# Fitting a helical minibinder to a Rhodococcus iron-sulfur protein

A loop cysteine is the most distinctive residue of this site, a sulfur-bearing side chain set among leucines and acidic groups. The target is a 2Fe-2S iron-sulfur cluster-binding protein from Rhodococcus, and the binder is a lysine-rich, 83-residue minibinder that meets it with its second and third helices. Every structure and effect reported here rests on computer prediction, not on measurement.

Target sequence: MTIINYMAQDGSNHSVRLSDGESLMRGALRAGVPGMVAECGGDLTCGTCHVYISEDWLDRAGTRTGDEEELLDLMEDVRNVSRLACQITVRDDMEGLTVVVANNE

Starting binder: NLHLFNKIKKIAKSFKSKKDQYKFLKKMAKKQIKLYRKKIRKAKKQIKSGKLSKKEKKRKEILIEKMKKMGKLYMKMLRKAQQ

Co-folded model of the target and the binder:
């Protein structure tokens, strides 16, 4: 189990313990993290699981998939640190990983 | 195609409740986002195939930008329907 930190747009912080094989989107939804809308449930048709990876963790969060990049190309406010949380499966080396939940509402 | 986009918005207004309007808009927006992703992917593959003339490649690149604009419109529709 791995702790992920979500910083919501309202200034609240949420430390959520994730199970093996759980995506950052699923963990946030289960914990009720504000702004994790995830309308498509990870189907890459919505972009409402958008997060910004904290700079310290960018190397550990993995790289965008081709499908993820395609959807990000249709979104606003995309940065170099942007990821779709549904495409990030938690790993043990992500303990304490911090993301900022984008404006998904 | 702005005609379909506007038609979807018009049909949504025929629903009696805001909840049903938003449910319809979200469903249609997700469907269109998926379709435009596929269209853009196909056009990019055609450009990469090396089988297009310079003129055909240029036309395809312009088409991709138009399709991206449509995809962005449906993303906005989806976000507005999230209540």
């Amino acid at each position: 189990m791995t702790i992920i930190n979500y910083m919501a747009q309202d200034g609240s912080n949420h430390s959520v313990r994730l199970s093996d094989g759980e995506s950052l989107m699923r963990g946030a939804l289960r914990a009720g993290v504000p702004g994790m809308v995830a309308e498509c449930g990870g189907d890459l048709t919505c972009g409402t699981c958008h997060v910004y990876i904290s700079e310290d963790w960018l190397d550990r969060a993995g790289t965008r998939t081709g499908d993820e990049e395609e959807l990000l190309d249709l979104m606003e406010d995309v940065r170099n640190v942007s990821r779709l949380a549904c495409q990030i499966t938690v790993r043990d080396d992500m303990e304490g990983l911090t993301v900022v939940v984008a404006n998904n509402e | 195609n702005l005609h379909l986009f506007n038609k979807i918005k018009k049909i949504a207004k025929s629903f009696k409740s805001k909840k049903d309007q938003y449910k319809f808009l979200k469903k249609m927006a997700k469907k269109q986002i998926k379709l435009y992703r596929k269209k853009i992917r196909k056009a990019k593959k055609q450009i990469k195939s090396g089988k297009l003339s310079k003129k055909e490649k240029k036309r395809k690149e312009i088409l991709i930008e138009k399709m991206k604009k449509m995809g962005k419109l449906y993303m906005k529709m989806l976000r507005k329907a999230q209540q």

Binder helix 2 runs from the target loop bearing Glu39, Thr45 and Cys46 to the acidic target helix bearing Asp67, Glu70 and Asp73. Binder helix 3 covers target Cys46 and Leu74. Each mutant carries swaps in the working design, meaning the best binder so far.

## Helix 2 and the target's acidic residues

The first mutant is Lys30Tyr/Arg37Gln. Binder Lys30 forms a salt bridge with target Glu39 and rests on Thr45. Binder Arg37 pairs with target Asp67 and Glu70, lies against Leu71 and hydrogen-bonds to the Leu44 backbone. This variant probably binds far less strongly, and no reliable bound arrangement emerges. Removing two positive charges from an acidic site is a plausible cause, though the swaps cannot be separated.

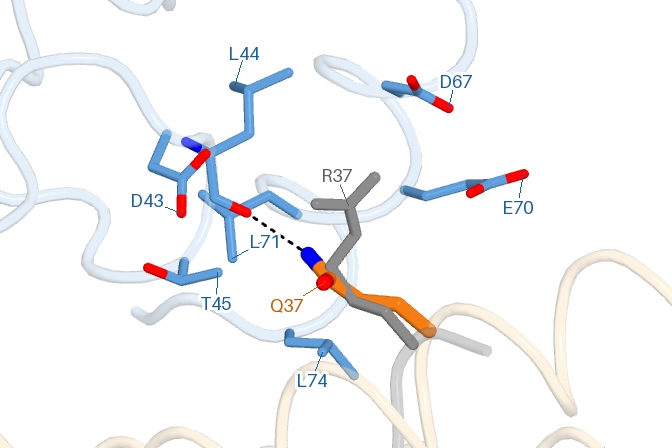
Arg37Gln, with the old side chain gray, the new one orange, and target residues including Leu44, Asp67 and Glu70 blue. Here and below, any dashes link polar atoms that lie close in one sampled model; only those that persist from model to model count as bonds in the text.

Lys26Ser/Arg37Gln replaces the same arginine along with binder Lys26, another salt-bridge partner of target Glu39. Placed in the working design, the pair shifts predicted binding sharply for the worse. The binder's position is again uncertain, perhaps because both ends of its charged face are weakened together.

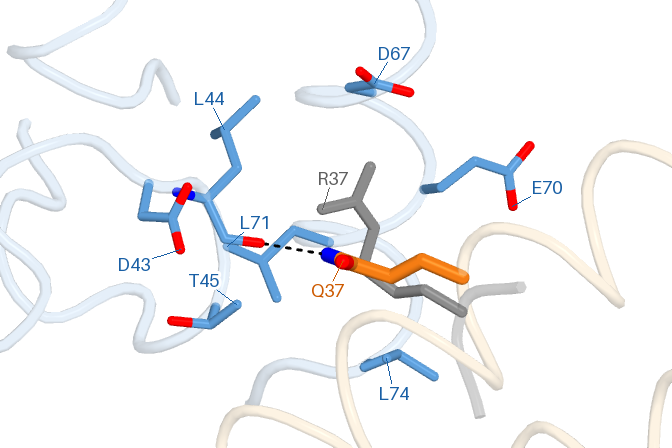
Arg37Gln beside target Leu44, Asp67, Glu70 and Leu71.

Lys26Val/Gln82Asn changes that lysine and binder Gln82, which only grazes target Val37, Glu39, Thr48 and Asn104. According to the prediction, this variant binds far worse than the working design. Binder Asn82 now touches target Glu39, but Val26 has no lasting contact, and binder Lys30 also loses its bridge. New salt bridges to target Asp43 and Glu76 apparently cannot make up for the two lost at Glu39.

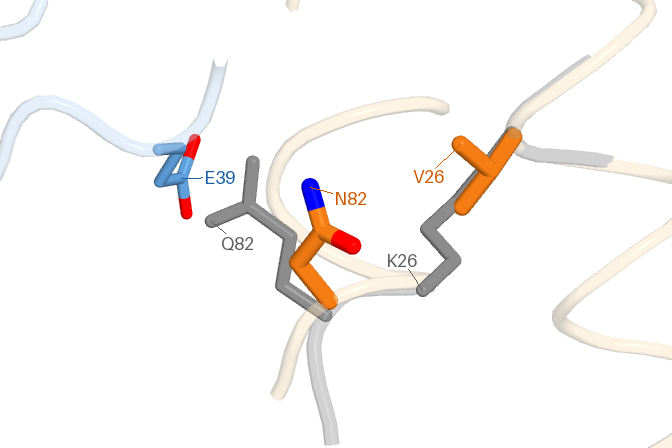
Gln82Asn and Lys26Val near target Glu39, with the old binder laid onto the new pose.

Lys30Met/Arg37Lys/Lys68Val/Lys72Met alters two charged contacts on helix 2 and two helix 3 lysines that lean on target Leu74. Modelled binding after these swaps is much weaker, with no dependable placement. Lysine keeps the charge at binder position 37 but lacks arginine's broad hydrogen-bonding head, which is one possible explanation among four changes.

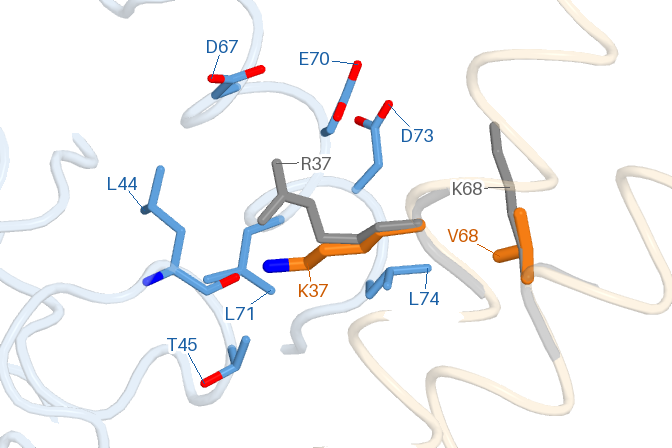
Arg37Lys and Lys68Val laid onto the earlier pose, near target Asp67, Glu70, Asp73 and Leu74.

Lys30Arg/Lys34Arg/Arg37Asn/Ile40Leu revisits binder positions 30 and 37, adding Lys34, which touches target Thr45, and Ile40, which skims target Leu74. The computed interface is much poorer than that of the working design, and its geometry is unresolved. Asparagine may be too short to span the target's loop and helix as arginine does.

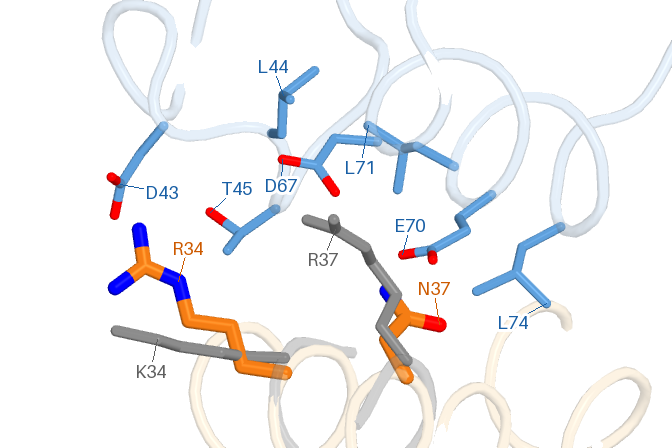
Arg37Asn and Lys34Arg laid onto the earlier pose, near target Asp43, Thr45, Asp67 and Glu70.

## Around the cysteine loop

Lys30Met/Lys76Arg replaces the lysine lying across target Glu39 and Thr45, and another that scarcely reaches target Glu76. In sum, the prediction is an improvement, and both swaps enter the working design. Binder Met30 nestles against target Glu39, Cys40 and Thr45, while binder Arg76 forms a salt bridge with target Glu76. A flexible nonpolar chain may suit the loop while binder Lys26 still supplies a charge, but either swap could account for the gain.

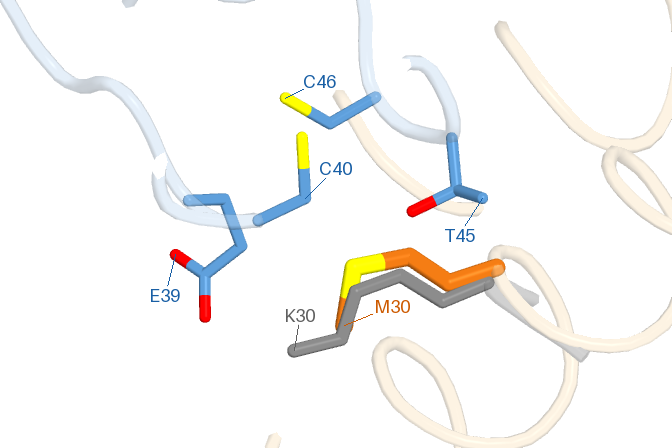
Lys30Met beside target Glu39, Cys40, Thr45 and Cys46.

Lys26Glu/Met30Lys/Arg37Gln/Arg79Gln changes both partners of target Glu39, the central arginine, and binder Arg79, which hydrogen-bonds to the backbone of target Asn103 and touches Asn104. This variant probably binds much less strongly, and it cannot be placed with confidence. Repulsion between binder Glu26 and target Glu39 may compound the other losses.

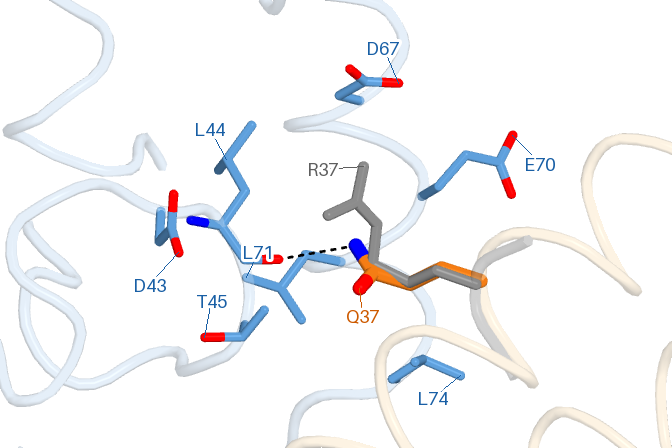
Arg37Gln among target Leu44, Thr45, Asp67 and Glu70.

Lys26Trp/Arg37Gln exchanges side chains that bridge to target Glu39, Asp67 and Glu70. In the working design, these swaps move expected binding steeply downward, leaving no trustworthy pose. Glutamine at binder position 37 is the recurring suspect, although it never appears alone.

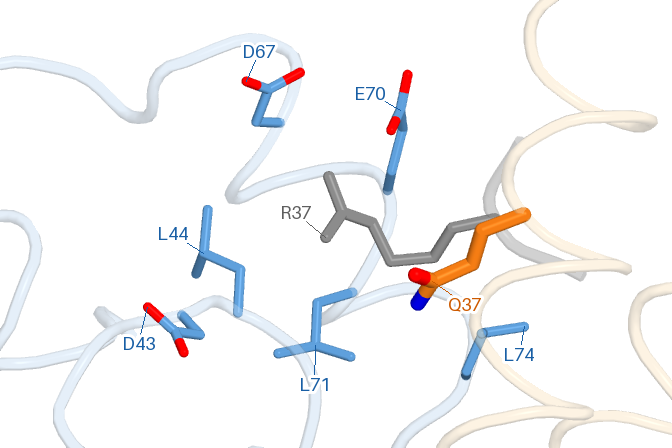
Arg37Gln laid onto the earlier pose, near target Leu44, Asp67, Glu70 and Leu71.

Arg76Lys/Leu78Ser alters the partner of target Glu76 and the leucine covering target Cys46. The prediction has this variant binding far worse than the working design, without a settled orientation. Since the starting binder docks with Lys76, the likelier cause is serine, which is small and polar where leucine offers the cysteine a nonpolar surface.

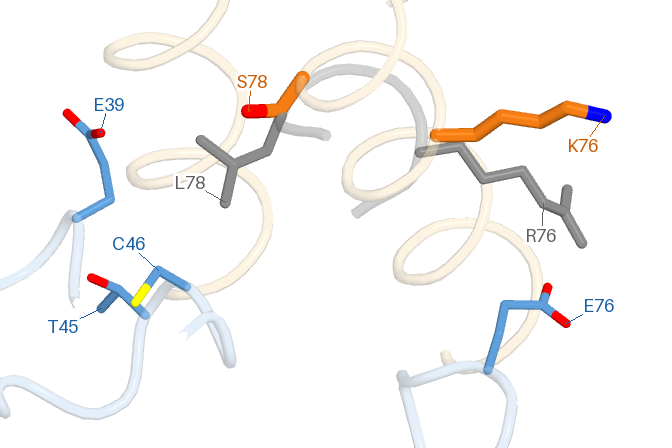
Leu78Ser and Arg76Lys laid onto the earlier pose, near target Thr45, Cys46 and Glu76.

## Between the target's loop and helix

Arg37Leu/Gln82Met replaces the arginine linking target Leu44 to Asp67 and Glu70, and the glutamine brushing target Val37, Glu39 and Thr48. Predicted binding after these swaps is stronger, and both are carried forward. Binder Leu37 lies against target Glu70, Leu71 and Leu74, and binder Met82 against target Val37 and Thr48. Binder Lys44 leaves target Asp73 and takes over the Glu70 bridge from binder Arg41. Nonpolar packing can apparently stand in for the salt bridges at position 37, although Met82 may share the credit.

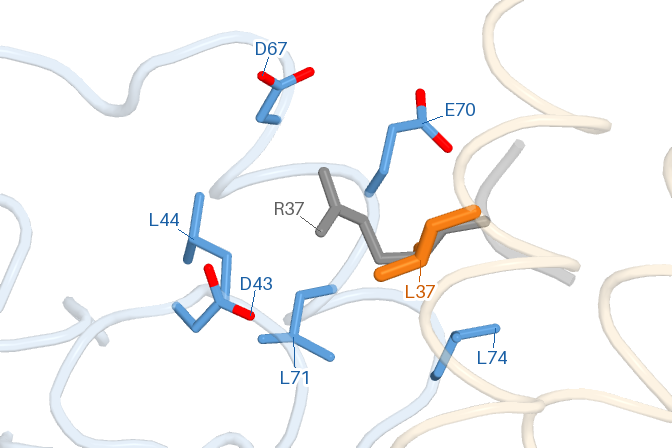
Arg37Leu beside target Asp67, Glu70, Leu71 and Leu74.

Leu37Gln/Leu78Ile changes that new leucine on the target helix and the one over target Cys46. The modelled interface is much worse than the working design's, with no clear docking arrangement. Glutamine offers neither arginine's charge nor leucine's nonpolar surface, which may explain its repeated poor showing. The effect of isoleucine remains unknown.

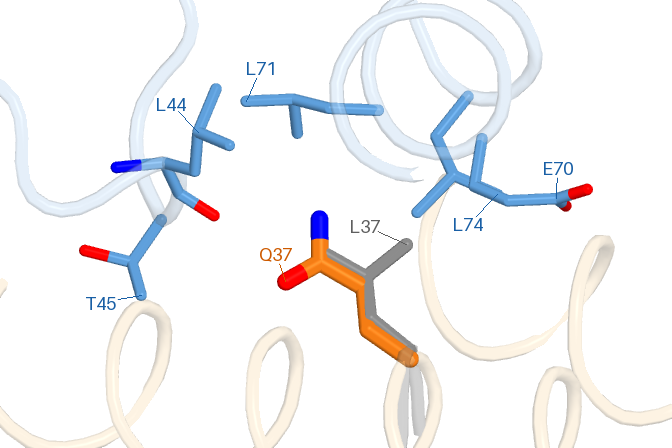
Leu37Gln laid onto the earlier pose, near target Glu70, Leu71 and Leu74.

Met75Ser/Leu78Lys replaces two binder residues that both sit against target Cys46. The computed verdict is a large setback. The binder shifts: its Ser75 hydrogen-bonds to the backbone of target Leu74, its Lys78 hardly reaches the cysteine, and its Lys26 and Met30 lose contacts with the loop. Nonpolar cover here seems to help hold the whole interface in register.

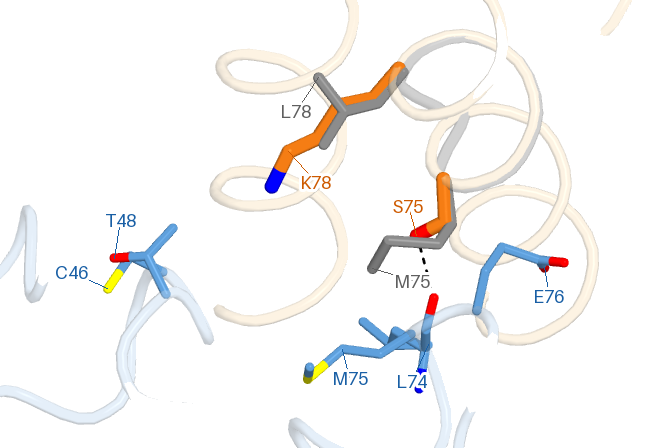
Met75Ser and Leu78Lys near target Cys46, Thr48 and Leu74, with the old binder laid onto the new pose.

Leu37Arg/Gly71Leu exchanges the leucine facing target Glu70, Leu71 and Leu74, and enlarges a binder glycine that just meets target Leu74. This variant probably binds far less strongly, and no convincing complex forms in the model. Earlier designs dock with Arg37, so crowding at binder position 71 is the more natural inference.

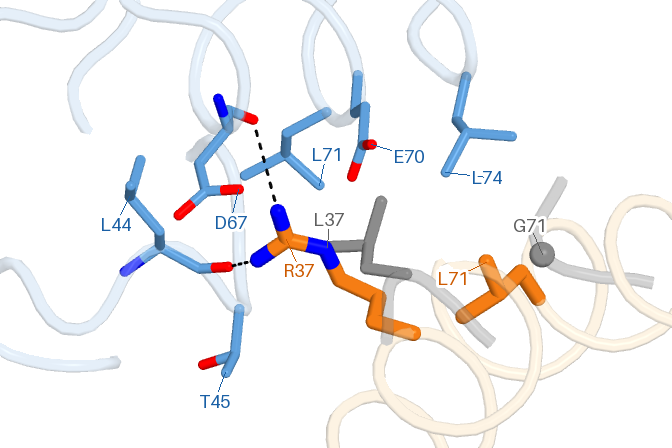
Leu37Arg and Gly71Leu near target Asp67, Glu70, Leu71 and Leu74.

In Ile40Thr/Arg79Tyr, the outgoing isoleucine lightly touches target Glu70, while the arginine contacts target Thr48 and hydrogen-bonds to the Asn103 backbone. Introduced into the working design, the pair shifts predicted binding very unfavorably. Binder Tyr79 keeps the threonine contact but bonds to the backbone of target Cys46 instead, and binder Thr40 stays peripheral. Binder Met30 and Leu37 each lose a contact while others appear, so the contacts do not clearly explain so large a drop.

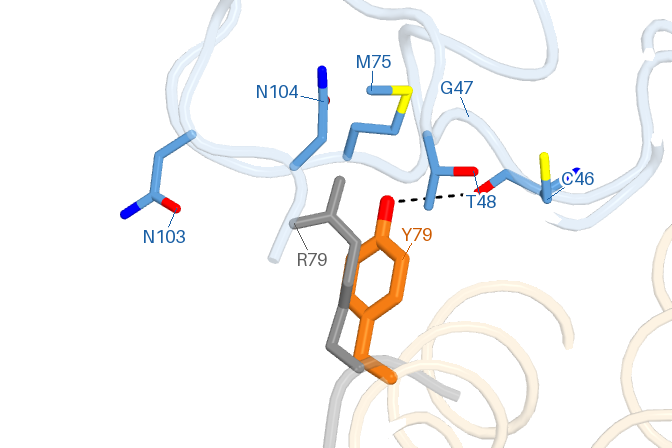
Arg79Tyr beside target Cys46, Thr48, Asn103 and Asn104.

Leu37Arg/Met75Val changes the leucine on the target helix and the binder methionine on target Cys46. According to the prediction, this variant binds about as well as the working design, which is kept. Binder Arg37 regains its salt bridges and backbone hydrogen bond, and binder Val75 meets target Leu74. Charge pairing and nonpolar packing may be comparable options at position 37, unless the two swaps offset each other.

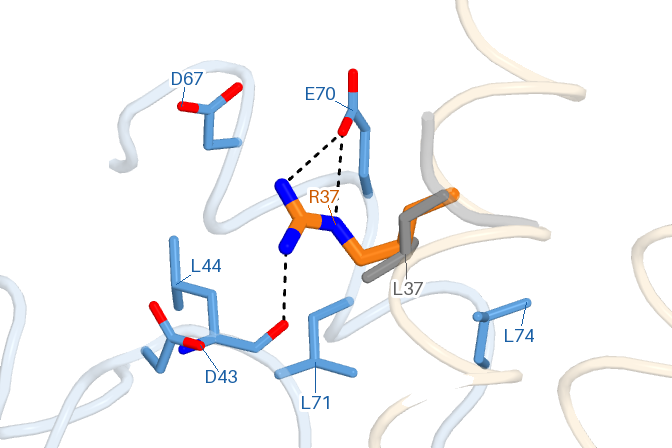
Leu37Arg beside target Leu44, Asp67, Glu70 and Leu71.

Lys23Ala/Leu37Tyr/Arg59Lys/Met75Tyr alters the same two interface residues, plus binder Lys23 and Arg59, which have no regular target partners. Computed binding after these swaps is stronger, and all four join the working design. Binder Tyr37 hydrogen-bonds to the backbone of target Leu44 and presses against Leu44, Asp67, Glu70 and Leu71. Binder Tyr75 rests on target Met75 and Glu76, and binder Lys38 gains a salt bridge to target Asp67. Tyr37 plausibly combines leucine's packing with arginine's hydrogen bond. Binder positions 23 and 59 stay out of contact, so the tyrosines are the likeliest contributors, though neither is isolated.

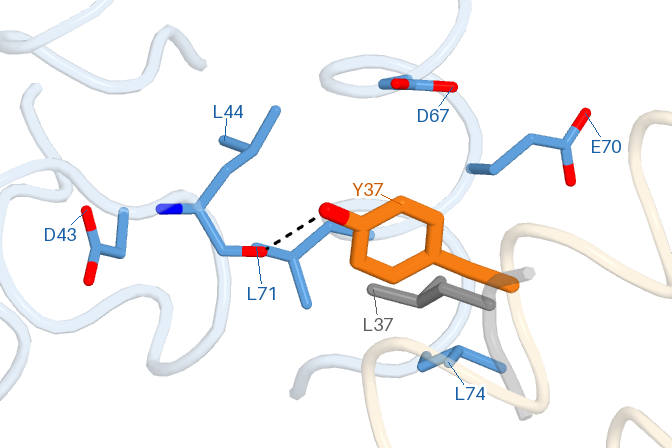
Leu37Tyr among target Leu44, Asp67, Glu70 and Leu71.

## The flanks and center of the interface

Met30Asn/Arg41Asp replaces the methionine spread over target Glu39, Cys40, Thr45 and Cys46, and the arginine that bridges to target Asp67 and touches Gly66 and Glu70. The predicted interface is far poorer than the working design's. The binder moves, and neither new residue holds a contact. Lost loop packing and an aspartate facing an acidic helix could both contribute.

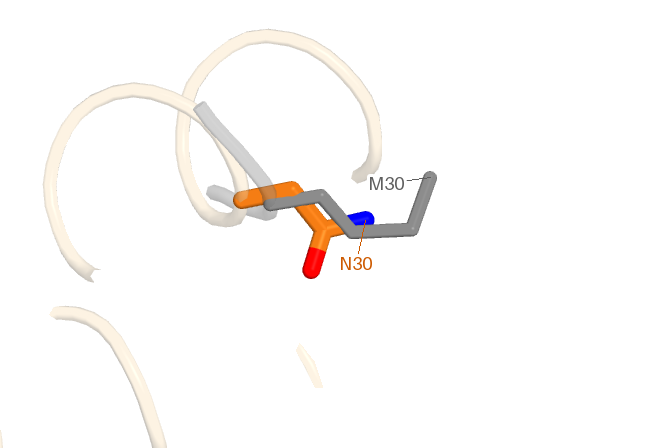
Met30Asn with the old binder laid onto the new pose and no target residue close enough to draw.

Lys38Glu/Lys68Arg changes the lysines paired with target Asp67 and Asp73, respectively. Overall, the prediction is a setback. Binder Glu38 makes no persistent contact and Arg68 only skirts target Asp73 and Leu74, although binder Lys44 picks up a bridge to that aspartate. Reversing a charge near target Asp67 is a likely cost, and arginine does not reproduce the lysine's pairing here.

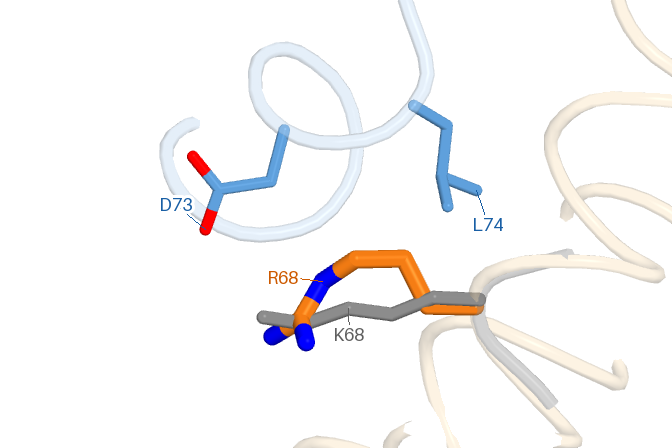
Lys68Arg beside target Asp73 and Leu74.

Lys26Met/Met30Arg/Tyr37Arg/Tyr75Met exchanges both residues on target Glu39, the tyrosine bonded to target Leu44, and the tyrosine on target Met75 and Glu76. This variant probably binds much less strongly. Binder Met26 still touches target Glu39, binder Arg30 and Arg37 form salt bridges, and binder Met75 covers target Cys46, Leu71 and Leu74, while binder Lys38 loses its bridge. These plentiful contacts do not readily explain the result, though exposed salt bridges may be worth less than the packing they replace.

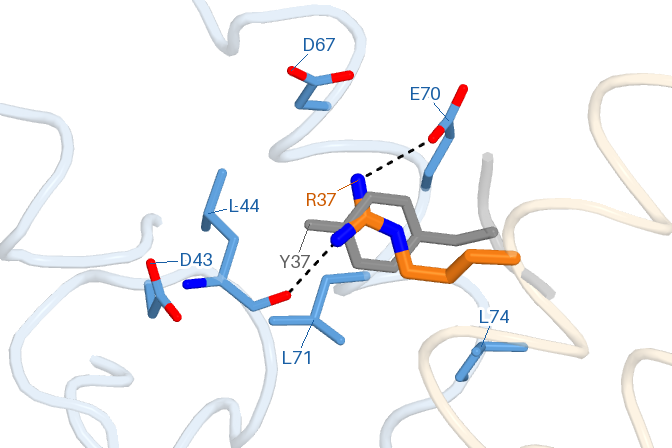
Tyr37Arg beside target Leu44, Asp67, Glu70 and Leu71.

## The whole interface

The best design overall is the one produced by Lys23Ala/Leu37Tyr/Arg59Lys/Met75Tyr, which also inherits Met30, Arg76 and Met82. It is predicted to bind far better than the starting binder, and its interface is modelled with confidence.

Final binder: NLHLFNKIKKIAKSFKSKKDQYAFLKKMAMKQIKLYYKKIRKAKKQIKSGKLSKKEKKKKEILIEKMKKMGKLYYRMLRKAMQ

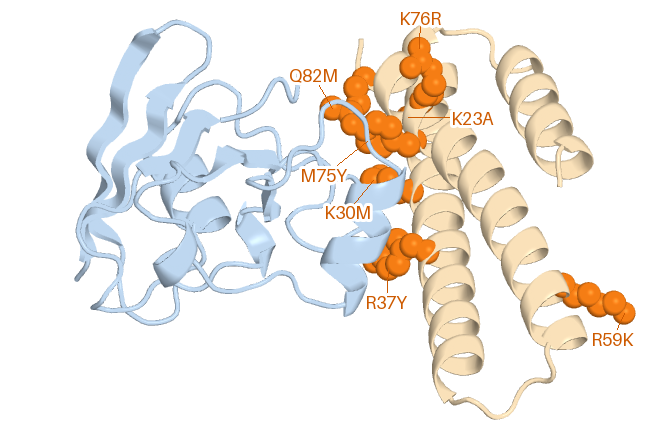
The final complex, with the target pale blue, the binder pale orange, and side chains that differ from the start as orange spheres.

The predictions favor a well-packed center bordered by positive charge. At binder position 37, they favor a side chain that packs against target Leu71, with tyrosine also reaching the Leu44 backbone and leucine or arginine as workable alternatives. Around target Cys46 and Thr48, they favor nonpolar residues, namely binder Met30, Leu78 and Met82, with binder Tyr75 covering target Met75 nearby.

At the border, the favored design pairs binder Lys26 with target Glu39, binder Lys38 and Arg41 with target Asp67, and binder Lys44, Lys68 and Arg76 with target Glu70, Asp73 and Glu76, respectively. Binder Arg79 hydrogen-bonds to the backbone of the target's C-terminal tail.

The predictions disfavor binders with glutamine, asparagine or lysine at 37, polar replacements for Met30 or Leu78, serine at 75, leucine at 71, loss of Lys26 or Arg79, or acidic residues at 26, 38 or 41. Every mutant combines several swaps, so each of these single-position preferences remains an inference.